Mutating a minibinder against a phycobilisome protein

The target is a phycobilisome protein from Cyanobacteriota, or possibly one domain of it: MDAKVKELIDRAQERYLKANELDALDRYVQSLPTRLQLYRQLRDREIPIMQAVADRVVEDLPSDETPNIEKGIRNLALVMRYCAMGMLLNDEGFLKERLLGWLEQVMSQPSMRKVNDSLYKNLNQVLRQELNADQLALMQPLITAAQVTLIY

The starting binder had this sequence: SDSDSDSDSKRSRIYLFALQFIIDLIENDEDDDGWFSEKVIDKMEVVVEMIQDADDADKLYDFIKKF

Backbone model:
Amino acid sequence: MDAKVKELIDRAQERYLKANELDALDRYVQSLPTRLQLYRQLRDREIPIMQAVADRVVEDLPSDETPNIEKGIRNLALVMRYCAMGMLLNDEGFLKERLLGWLEQVMSQPSMRKVNDSLYKNLNQVLRQELNADQLALMQPLITAAQVTLIY
Amino acid sequence: SDSDSDSDSKRSRIYLFALQFIIDLIENDEDDDGWFSEKVIDKMEVVVEMIQDADDADKLYDFIKKF
């Protein structure tokens, strides 16, 4: 995984960047137009994306899980927002800082395990319909990091 | 090293300067309901477009000097 932009900036204040660090800088700069377009797309499409996830999860699970699904969708929307912010910055640390505390505590409850498993499965499926391969490659590391932080 | 190493070094310095500006925009953003403010994203987009259009380090350097 490429170095974070902030780390590259900090290192350059103390020393010349190495060849692999210059390559990482170049890759990030080249990716910025795609990252910005993806960020705006996710923001603009948030409601349809979350509705599609909810519809799939409702079909996957028993009807007595509906209160947990509604709670989980609200939390998943926040997770996707923080993933989009982390994706734009290429910075999992930014994502994890936003996820610590209240949100992590709420989503890690054992009663939510089945719902959360279905939510992340179906989010990945819906995003495959919404995003092209290059966009998915940018988002997937952040979504995986969020899932690991919040559920496992 | 590459025959264009002087130009590459200048480009990298300009990239780092522009990216620091972007990081400052984001860190000073006060509107955070889980999305960055539209004003911050619009400014970031302008800087990103300038970086892409000014592949020539001299052009990007001249632009940054005006700030």

All structures and binding changes here are computed predictions, not measurements.

The first candidate put glutamate in place of Asp32 and serine in place of Asp33, in the binder's loop. Asp32 had no steady contact, while Asp33 made a backbone hydrogen bond to the target's Arg81. The variant was predicted to bind about equally well, so the starting design remained the current lead. Ser33 kept the bond, which presumably needed no particular side chain.

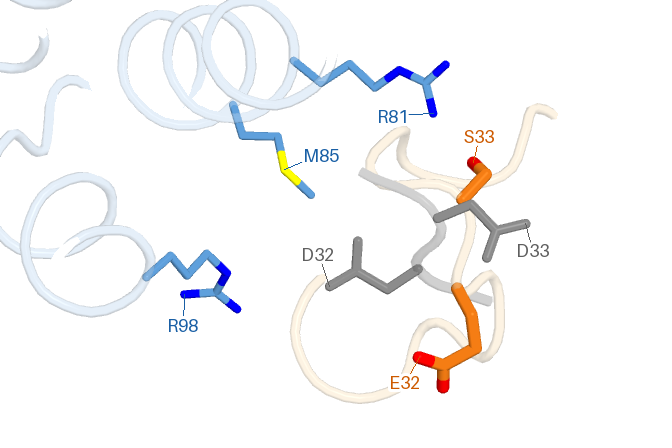
Ser33 and Glu32 with target Arg81, Met85 and Arg98; old side chains are gray, new ones orange and target residues blue. Throughout, dashed lines are the polar contacts of just the one model drawn; the discussion ignores those that don't recur across predictions.

Next came valine in place of Ile23, which touched the target's Val5 from the first helix, and lysine in place of Glu38, which formed salt bridges to its Arg40 and Arg43 from the second. For predicted binding, the pair was neutral. Both new residues only grazed the target, suggesting the old contacts were dispensable or offset by gains elsewhere.

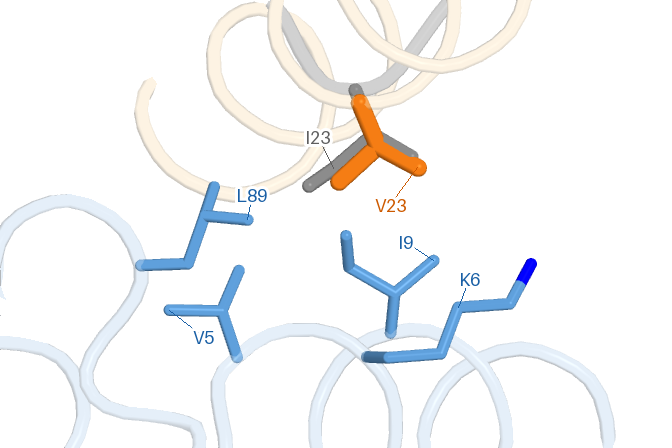
Valine at 23 with target Val5, Lys6 and Ile9.

In the first helix, threonine went in place of Leu16 and valine in place of Ile26. Leu16 had rested against the target's Ile9, Ala12, Leu17 and Leu25, and Ile26 against its Leu89. Predicted binding grew stronger, and this became the current lead. Thr16 retained only Ile9, and Val26 kept Leu89. The smaller side chains may have let the helix settle differently, since the binder's Asp8 and Tyr15 now reached target Leu22 and its Arg11 paired with target Asp26.

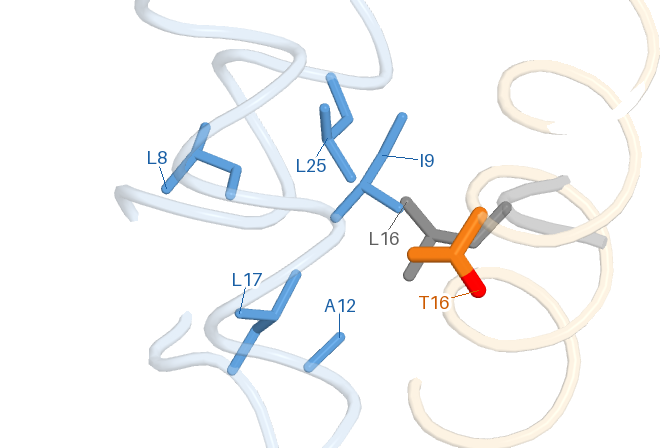
Threonine at 16 with target Ile9, Ala12, Leu17 and Leu25.

Asparagine in place of Asp33, the backbone partner of target Arg81, came with aspartate in place of Glu38, which bridged target Arg40 and Arg43. Modelled binding was essentially unchanged. Asn33 preserved the backbone bond, and the shorter Asp38 held only Arg43, apparently at little cost.

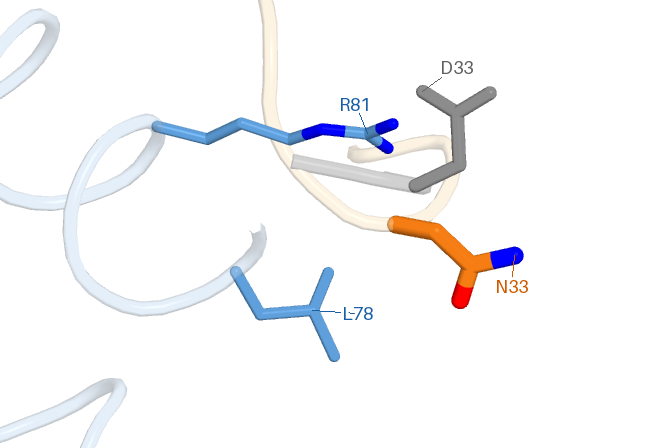
Asparagine at 33 with target Leu78 and Arg81.

Another candidate had isoleucine in place of Gln20, which brushed target Ile9, and glutamate in place of Asp42, which paired with target Arg40. It was expected to bind about as well as the current lead. Ile20 packed against Ile9, but Thr16 lost that contact and Glu42 hardly reached Arg40, so gains and losses may have cancelled.

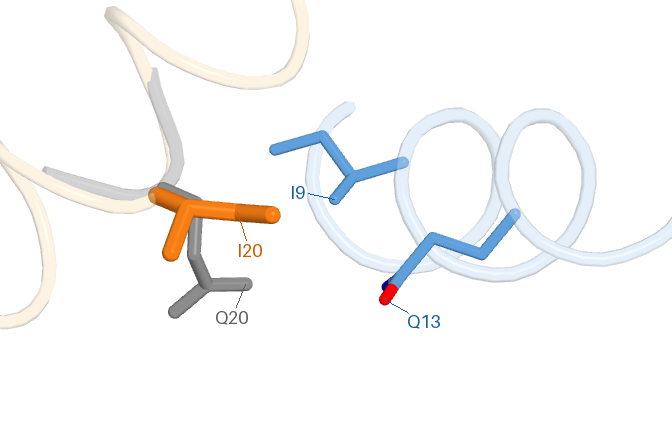
Isoleucine at 20 with target Ile9 and Gln13.

Tyrosine in place of Asp8, beside target Leu22, was combined with isoleucine in place of Phe36. That loop phenylalanine lay against the target's Tyr39, Met85, Leu88, Leu89 and Phe94. The mutations were detrimental to predicted binding. Tyr8 added hydrogen bonds to the target's backbone, but Ile36 reached only Tyr39 and Met85, probably leaving the hydrophobic pocket underfilled.

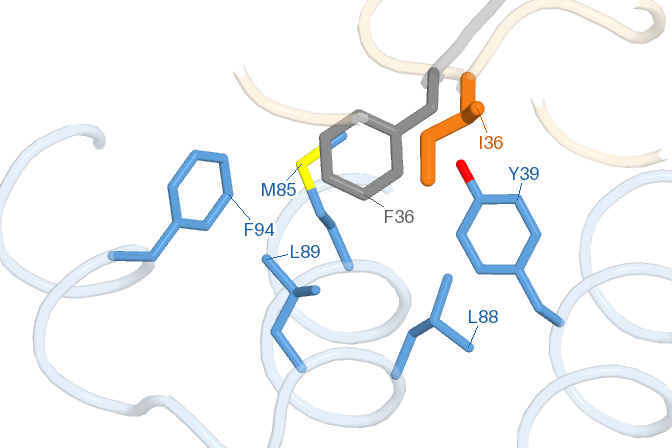
Isoleucine at 36 with target Tyr39, Met85, Leu88, Leu89 and Phe94.

The loop then received valine in place of Asp33, bonded to target Arg81, and aspartate in place of Trp35, which spread across the target's Tyr39, Leu42, Arg43, Glu46, Arg81 and Ala84. Predicted binding strength persisted. Val33 kept the backbone bond, while Asp35 made a hydrogen bond to Tyr39 and a salt bridge to Arg43. These polar links may have compensated for the missing ring.

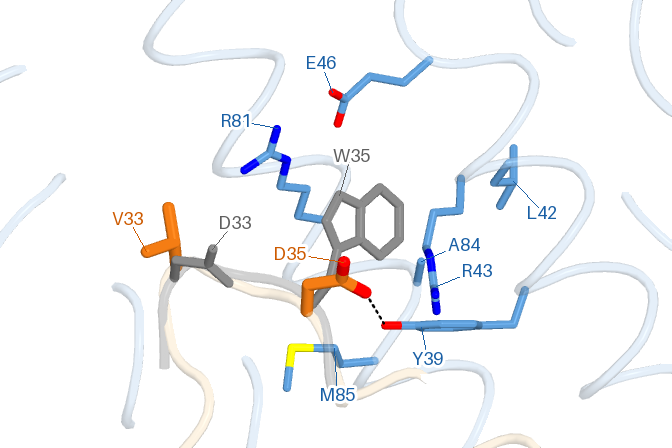
Aspartate at 35 and valine at 33 with target Tyr39, Arg43 and Arg81.

Asparagine in place of Ser12, which skimmed target Ala12, Leu17 and Leu22, accompanied arginine in place of Leu19, which nestled among target Ile9, Tyr28 and Val29. Modelled binding was severely impaired. Asn12 stayed marginal, and Arg19 found no steady contact. A charged group likely suited this hydrophobic patch poorly.

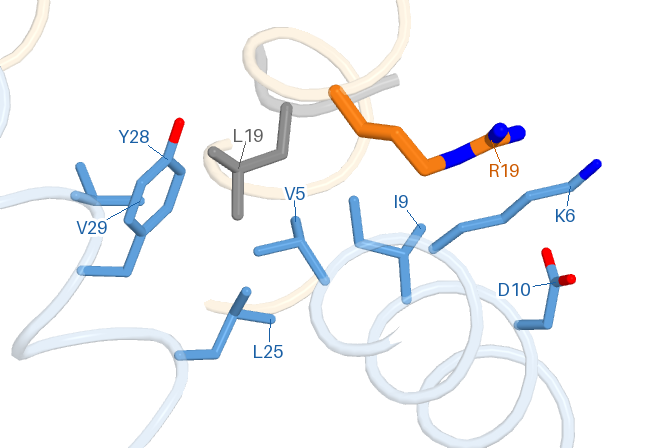
Arginine at 19 with target Ile9, Tyr28 and Val29.

Alanine in place of the lightly touching Ser12 was tried with valine in place of Ile41, which leaned on target Tyr39 and Arg40 from the second helix. The prediction was for roughly equal binding. Ala12 remained at the fringe and Val41 kept both partners, so isoleucine's extra carbon seemed unnecessary.

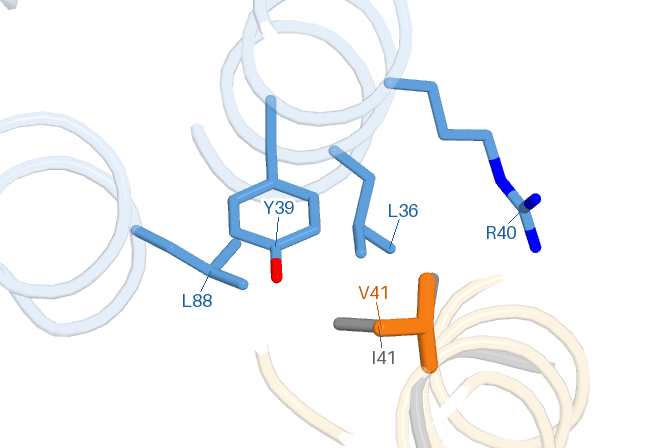
Valine at 41 with target Leu36, Tyr39 and Arg40.

Then came tryptophan in place of Tyr15 and valine in place of Leu19. Tyr15 covered the target's Leu22, Leu25, Asp26 and Val29 and hydrogen-bonded to Asp26; Leu19 touched its Ile9, Tyr28 and Val29. The pair harmed predicted binding. Trp15 lost Leu22 and the hydrogen bond, while Val19 met only Ile9 and Leu25. Either change in shape could have spoiled the fit.

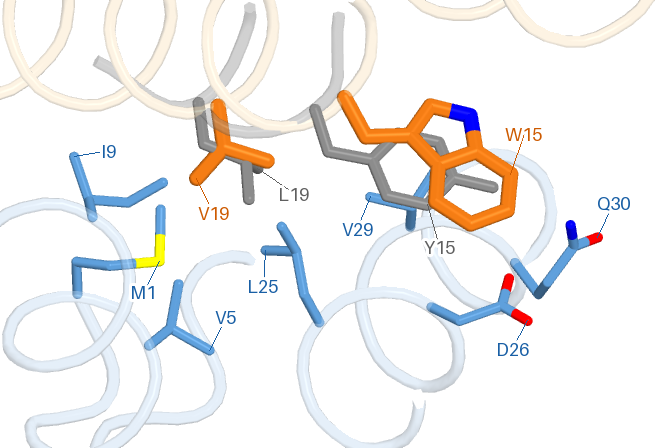
Tryptophan at 15 and valine at 19 with target Ile9, Leu25, Asp26 and Val29.

Serine in place of Trp35, with its broad contact around target Tyr39 and Arg43, was paired with tyrosine in place of Met44, which touched target Leu36 and Leu88. Predicted binding weakened. Tyr44 kept both leucines, but Ser35 offered only a hydrogen bond to Arg43. Lacking tryptophan's bulk and aspartate's charge, it may have contributed too little, though the tyrosine could share the blame.

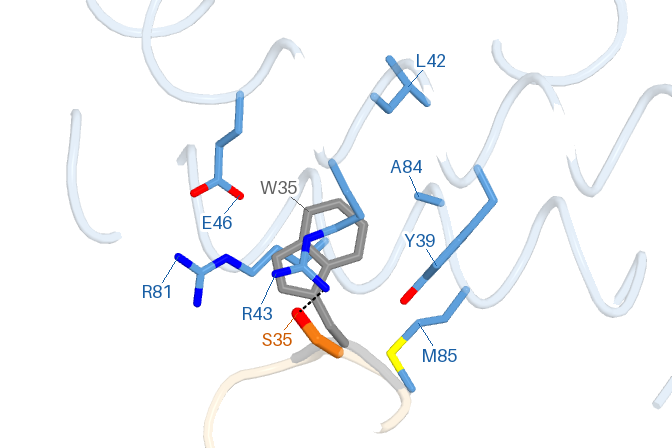
Serine at 35 with target Tyr39, Arg43 and Arg81.

Glutamine went in place of Tyr15, on the target's Leu22 to Val29 stretch, and leucine in place of Gly34, which hovered near target Arg81 and Met85. The binder came out impaired in modelled binding. Gln15 retained the Asp26 hydrogen bond but lost Leu22, hinting that the bond alone was insufficient. Leu34 made little contact and may have constrained the loop.

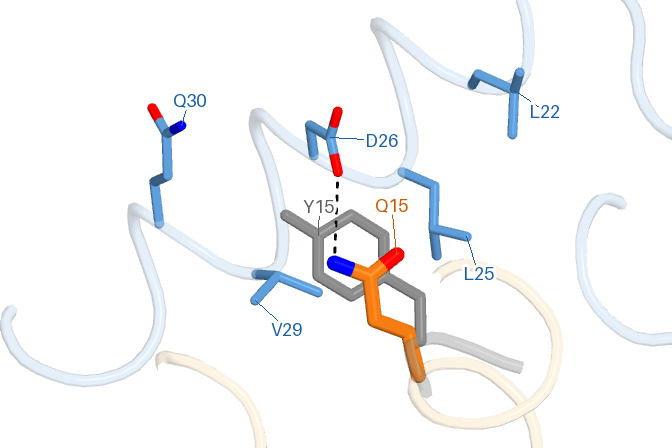
Glutamine at 15 with target Leu22, Leu25, Asp26 and Val29.

Another loop candidate had glutamine in place of Trp35, which spanned target Tyr39 and Arg81, and glutamate in place of Ser37, which grazed target Arg43. It was predicted to bind far worse. The binder shifted on the target, with Gln35 making no steady contact, Glu37 lying against Met85 and Asp33 losing its bond to Arg81. Together the mutations seem to have dislodged the loop.

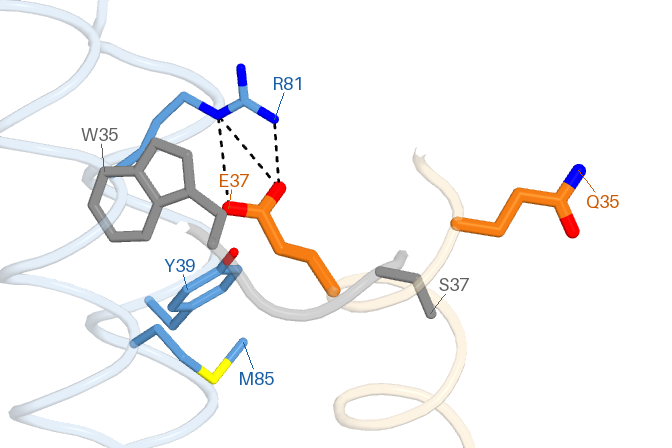
Glutamine at 35 and glutamate at 37 with target Tyr39, Arg81 and Met85, the old binder overlaid on the new pose.

In the second helix, valine in place of Ile41, against target Tyr39 and Arg40, returned with leucine in place of Gln52, which only brushed target Gln30 and Pro33. This benefited predicted binding and became the current lead. Val41 kept its contacts, and Leu52 packed onto Pro33. Since Val41 had appeared in a neutral pair, leucine on the nonpolar proline ring was the likelier cause, though it was never tried alone.

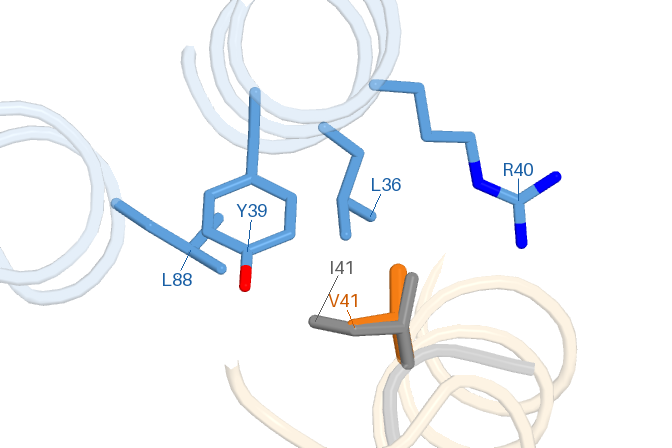
Valine at 41 with target Tyr39, Arg40 and Leu88.

Glutamate in place of Ser9, against target Tyr16, came with glutamine in place of Ile23, now against target Met1 and Lys6. Predicted binding strength fell. Glu9 still touched Tyr16, while Gln23 traded its packing for a hydrogen bond to Met1's backbone. The binder's Glu27 also lost its salt bridge to Lys6, which may have mattered.

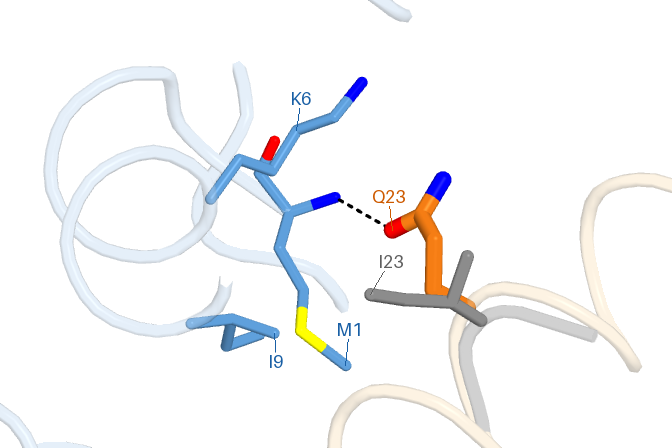
Glutamine at 23 with target Met1, Lys6 and Ile9.

Methionine in place of Asp8, on target Leu22, joined threonine in place of Gln20, at the edge of target Ile9. Modelled binding stayed about level. Met8 also reached target Ala19, and Thr20 remained peripheral, suggesting that neither position carried much weight.

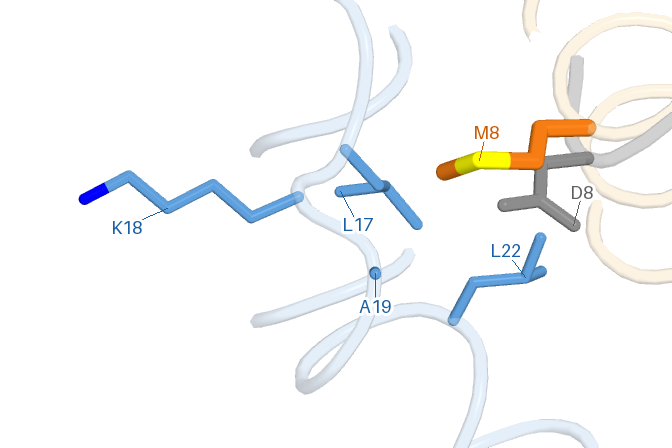
Methionine at 8 with target Ala19 and Leu22.

Asparagine went in place of Phe36, in the pocket around target Met85 and Phe94, and tryptophan in place of Ile51, on target Val29. The variant was expected to bind much more weakly. Asn36 held only Tyr39, while Trp51 still touched Val29, and the binder's Tyr15 lost target Leu25 and Asp26. Emptying the pocket was a plausible cause, although the bulky tryptophan may also have disturbed the helices.

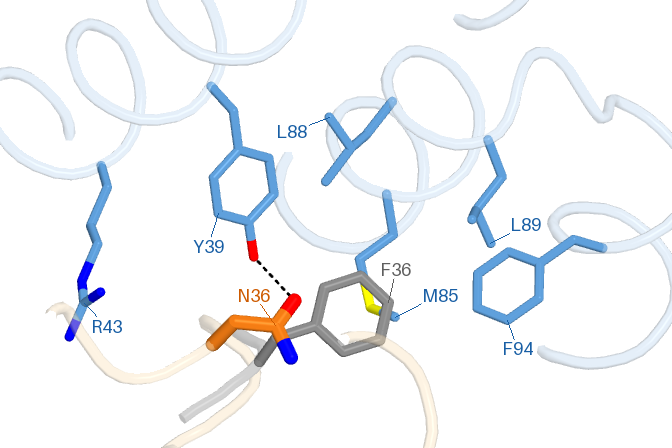
Asparagine at 36 with target Tyr39, Met85, Leu88 and Phe94.

Proline in place of Glu45, a salt bridge partner of target Arg40, was combined with leucine in place of Ile51, on target Val29. This was strongly detrimental to predicted binding. Leu51 kept Val29 and Pro45 touched target Leu36, but both Glu45's and Asp42's bridges to Arg40 were gone. Proline lacks a backbone amide hydrogen and probably distorted the second helix.

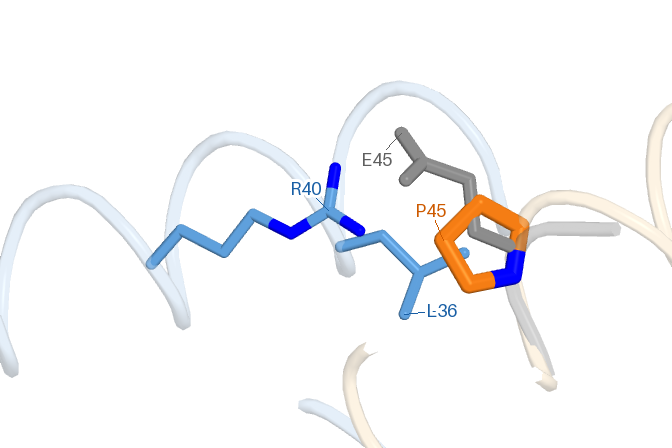
Proline at 45 with target Leu36 and Arg40.

Alanine in place of Ser12, near target Leu17 and Leu22, was paired with glutamine in place of Ile23, on target Met1 and Lys6. Predicted binding held steady. Ala12 stayed marginal, while Gln23 bonded to Met1's backbone and this time kept Lys6. Glutamine was thus tolerable here, so the earlier decline may have involved Glu9.

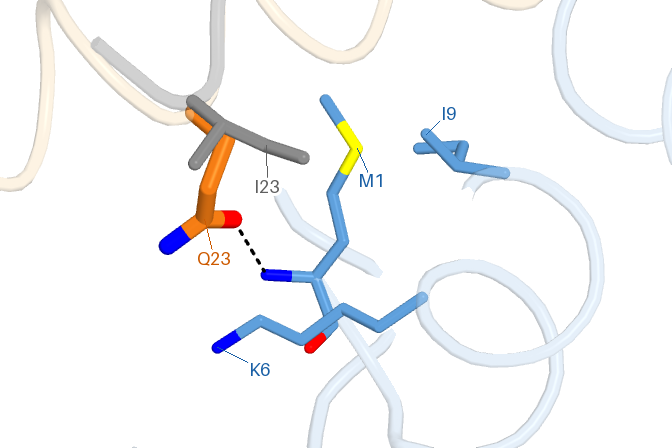
Glutamine at 23 beside target Met1, Lys6 and Ile9.

The best design overall carried Thr16, Val26, Val41 and Leu52. It was predicted to bind better than the starting design, with a confidently modelled interface: SDSDSDSDSKRSRIYTFALQFIIDLVENDEDDDGWFSEKVVDKMEVVVEMILDADDADKLYDFIKKF

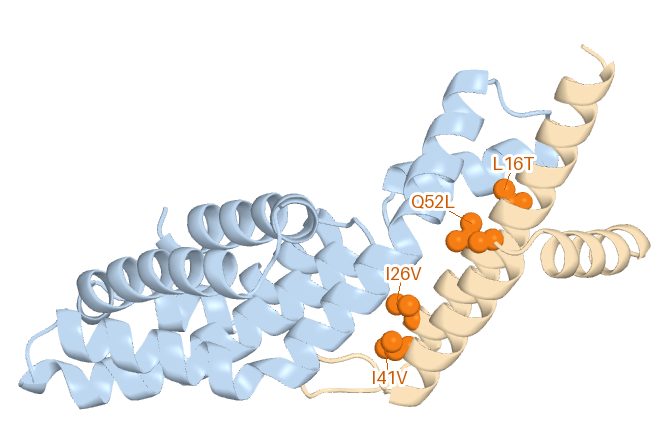
The final complex, with the target pale blue, the binder pale orange and side chains that differ from the start as orange spheres.

Because mutations came in pairs, preferences at single positions remain inferences. The predictions favor a large aromatic at binder position 36, filling the target's pocket of Tyr39, Met85, Leu88, Leu89 and Phe94. Position 35 appears to need tryptophan's broad packing or an aspartate that pairs with target Arg43. On the first helix, they favor Tyr15 against target Leu25, Asp26 and Val29, Leu19 in the neighboring hydrophobic patch, and compact residues at 16 and 26. On the second, they favor an unbroken helix with acidic side chains toward target Arg40 and leucine at 52 over target Pro33. Positions 33 and 38 look permissive. The predictions argue against arginine at 19, smaller residues at 36, serine or glutamine at 35, and proline at 45.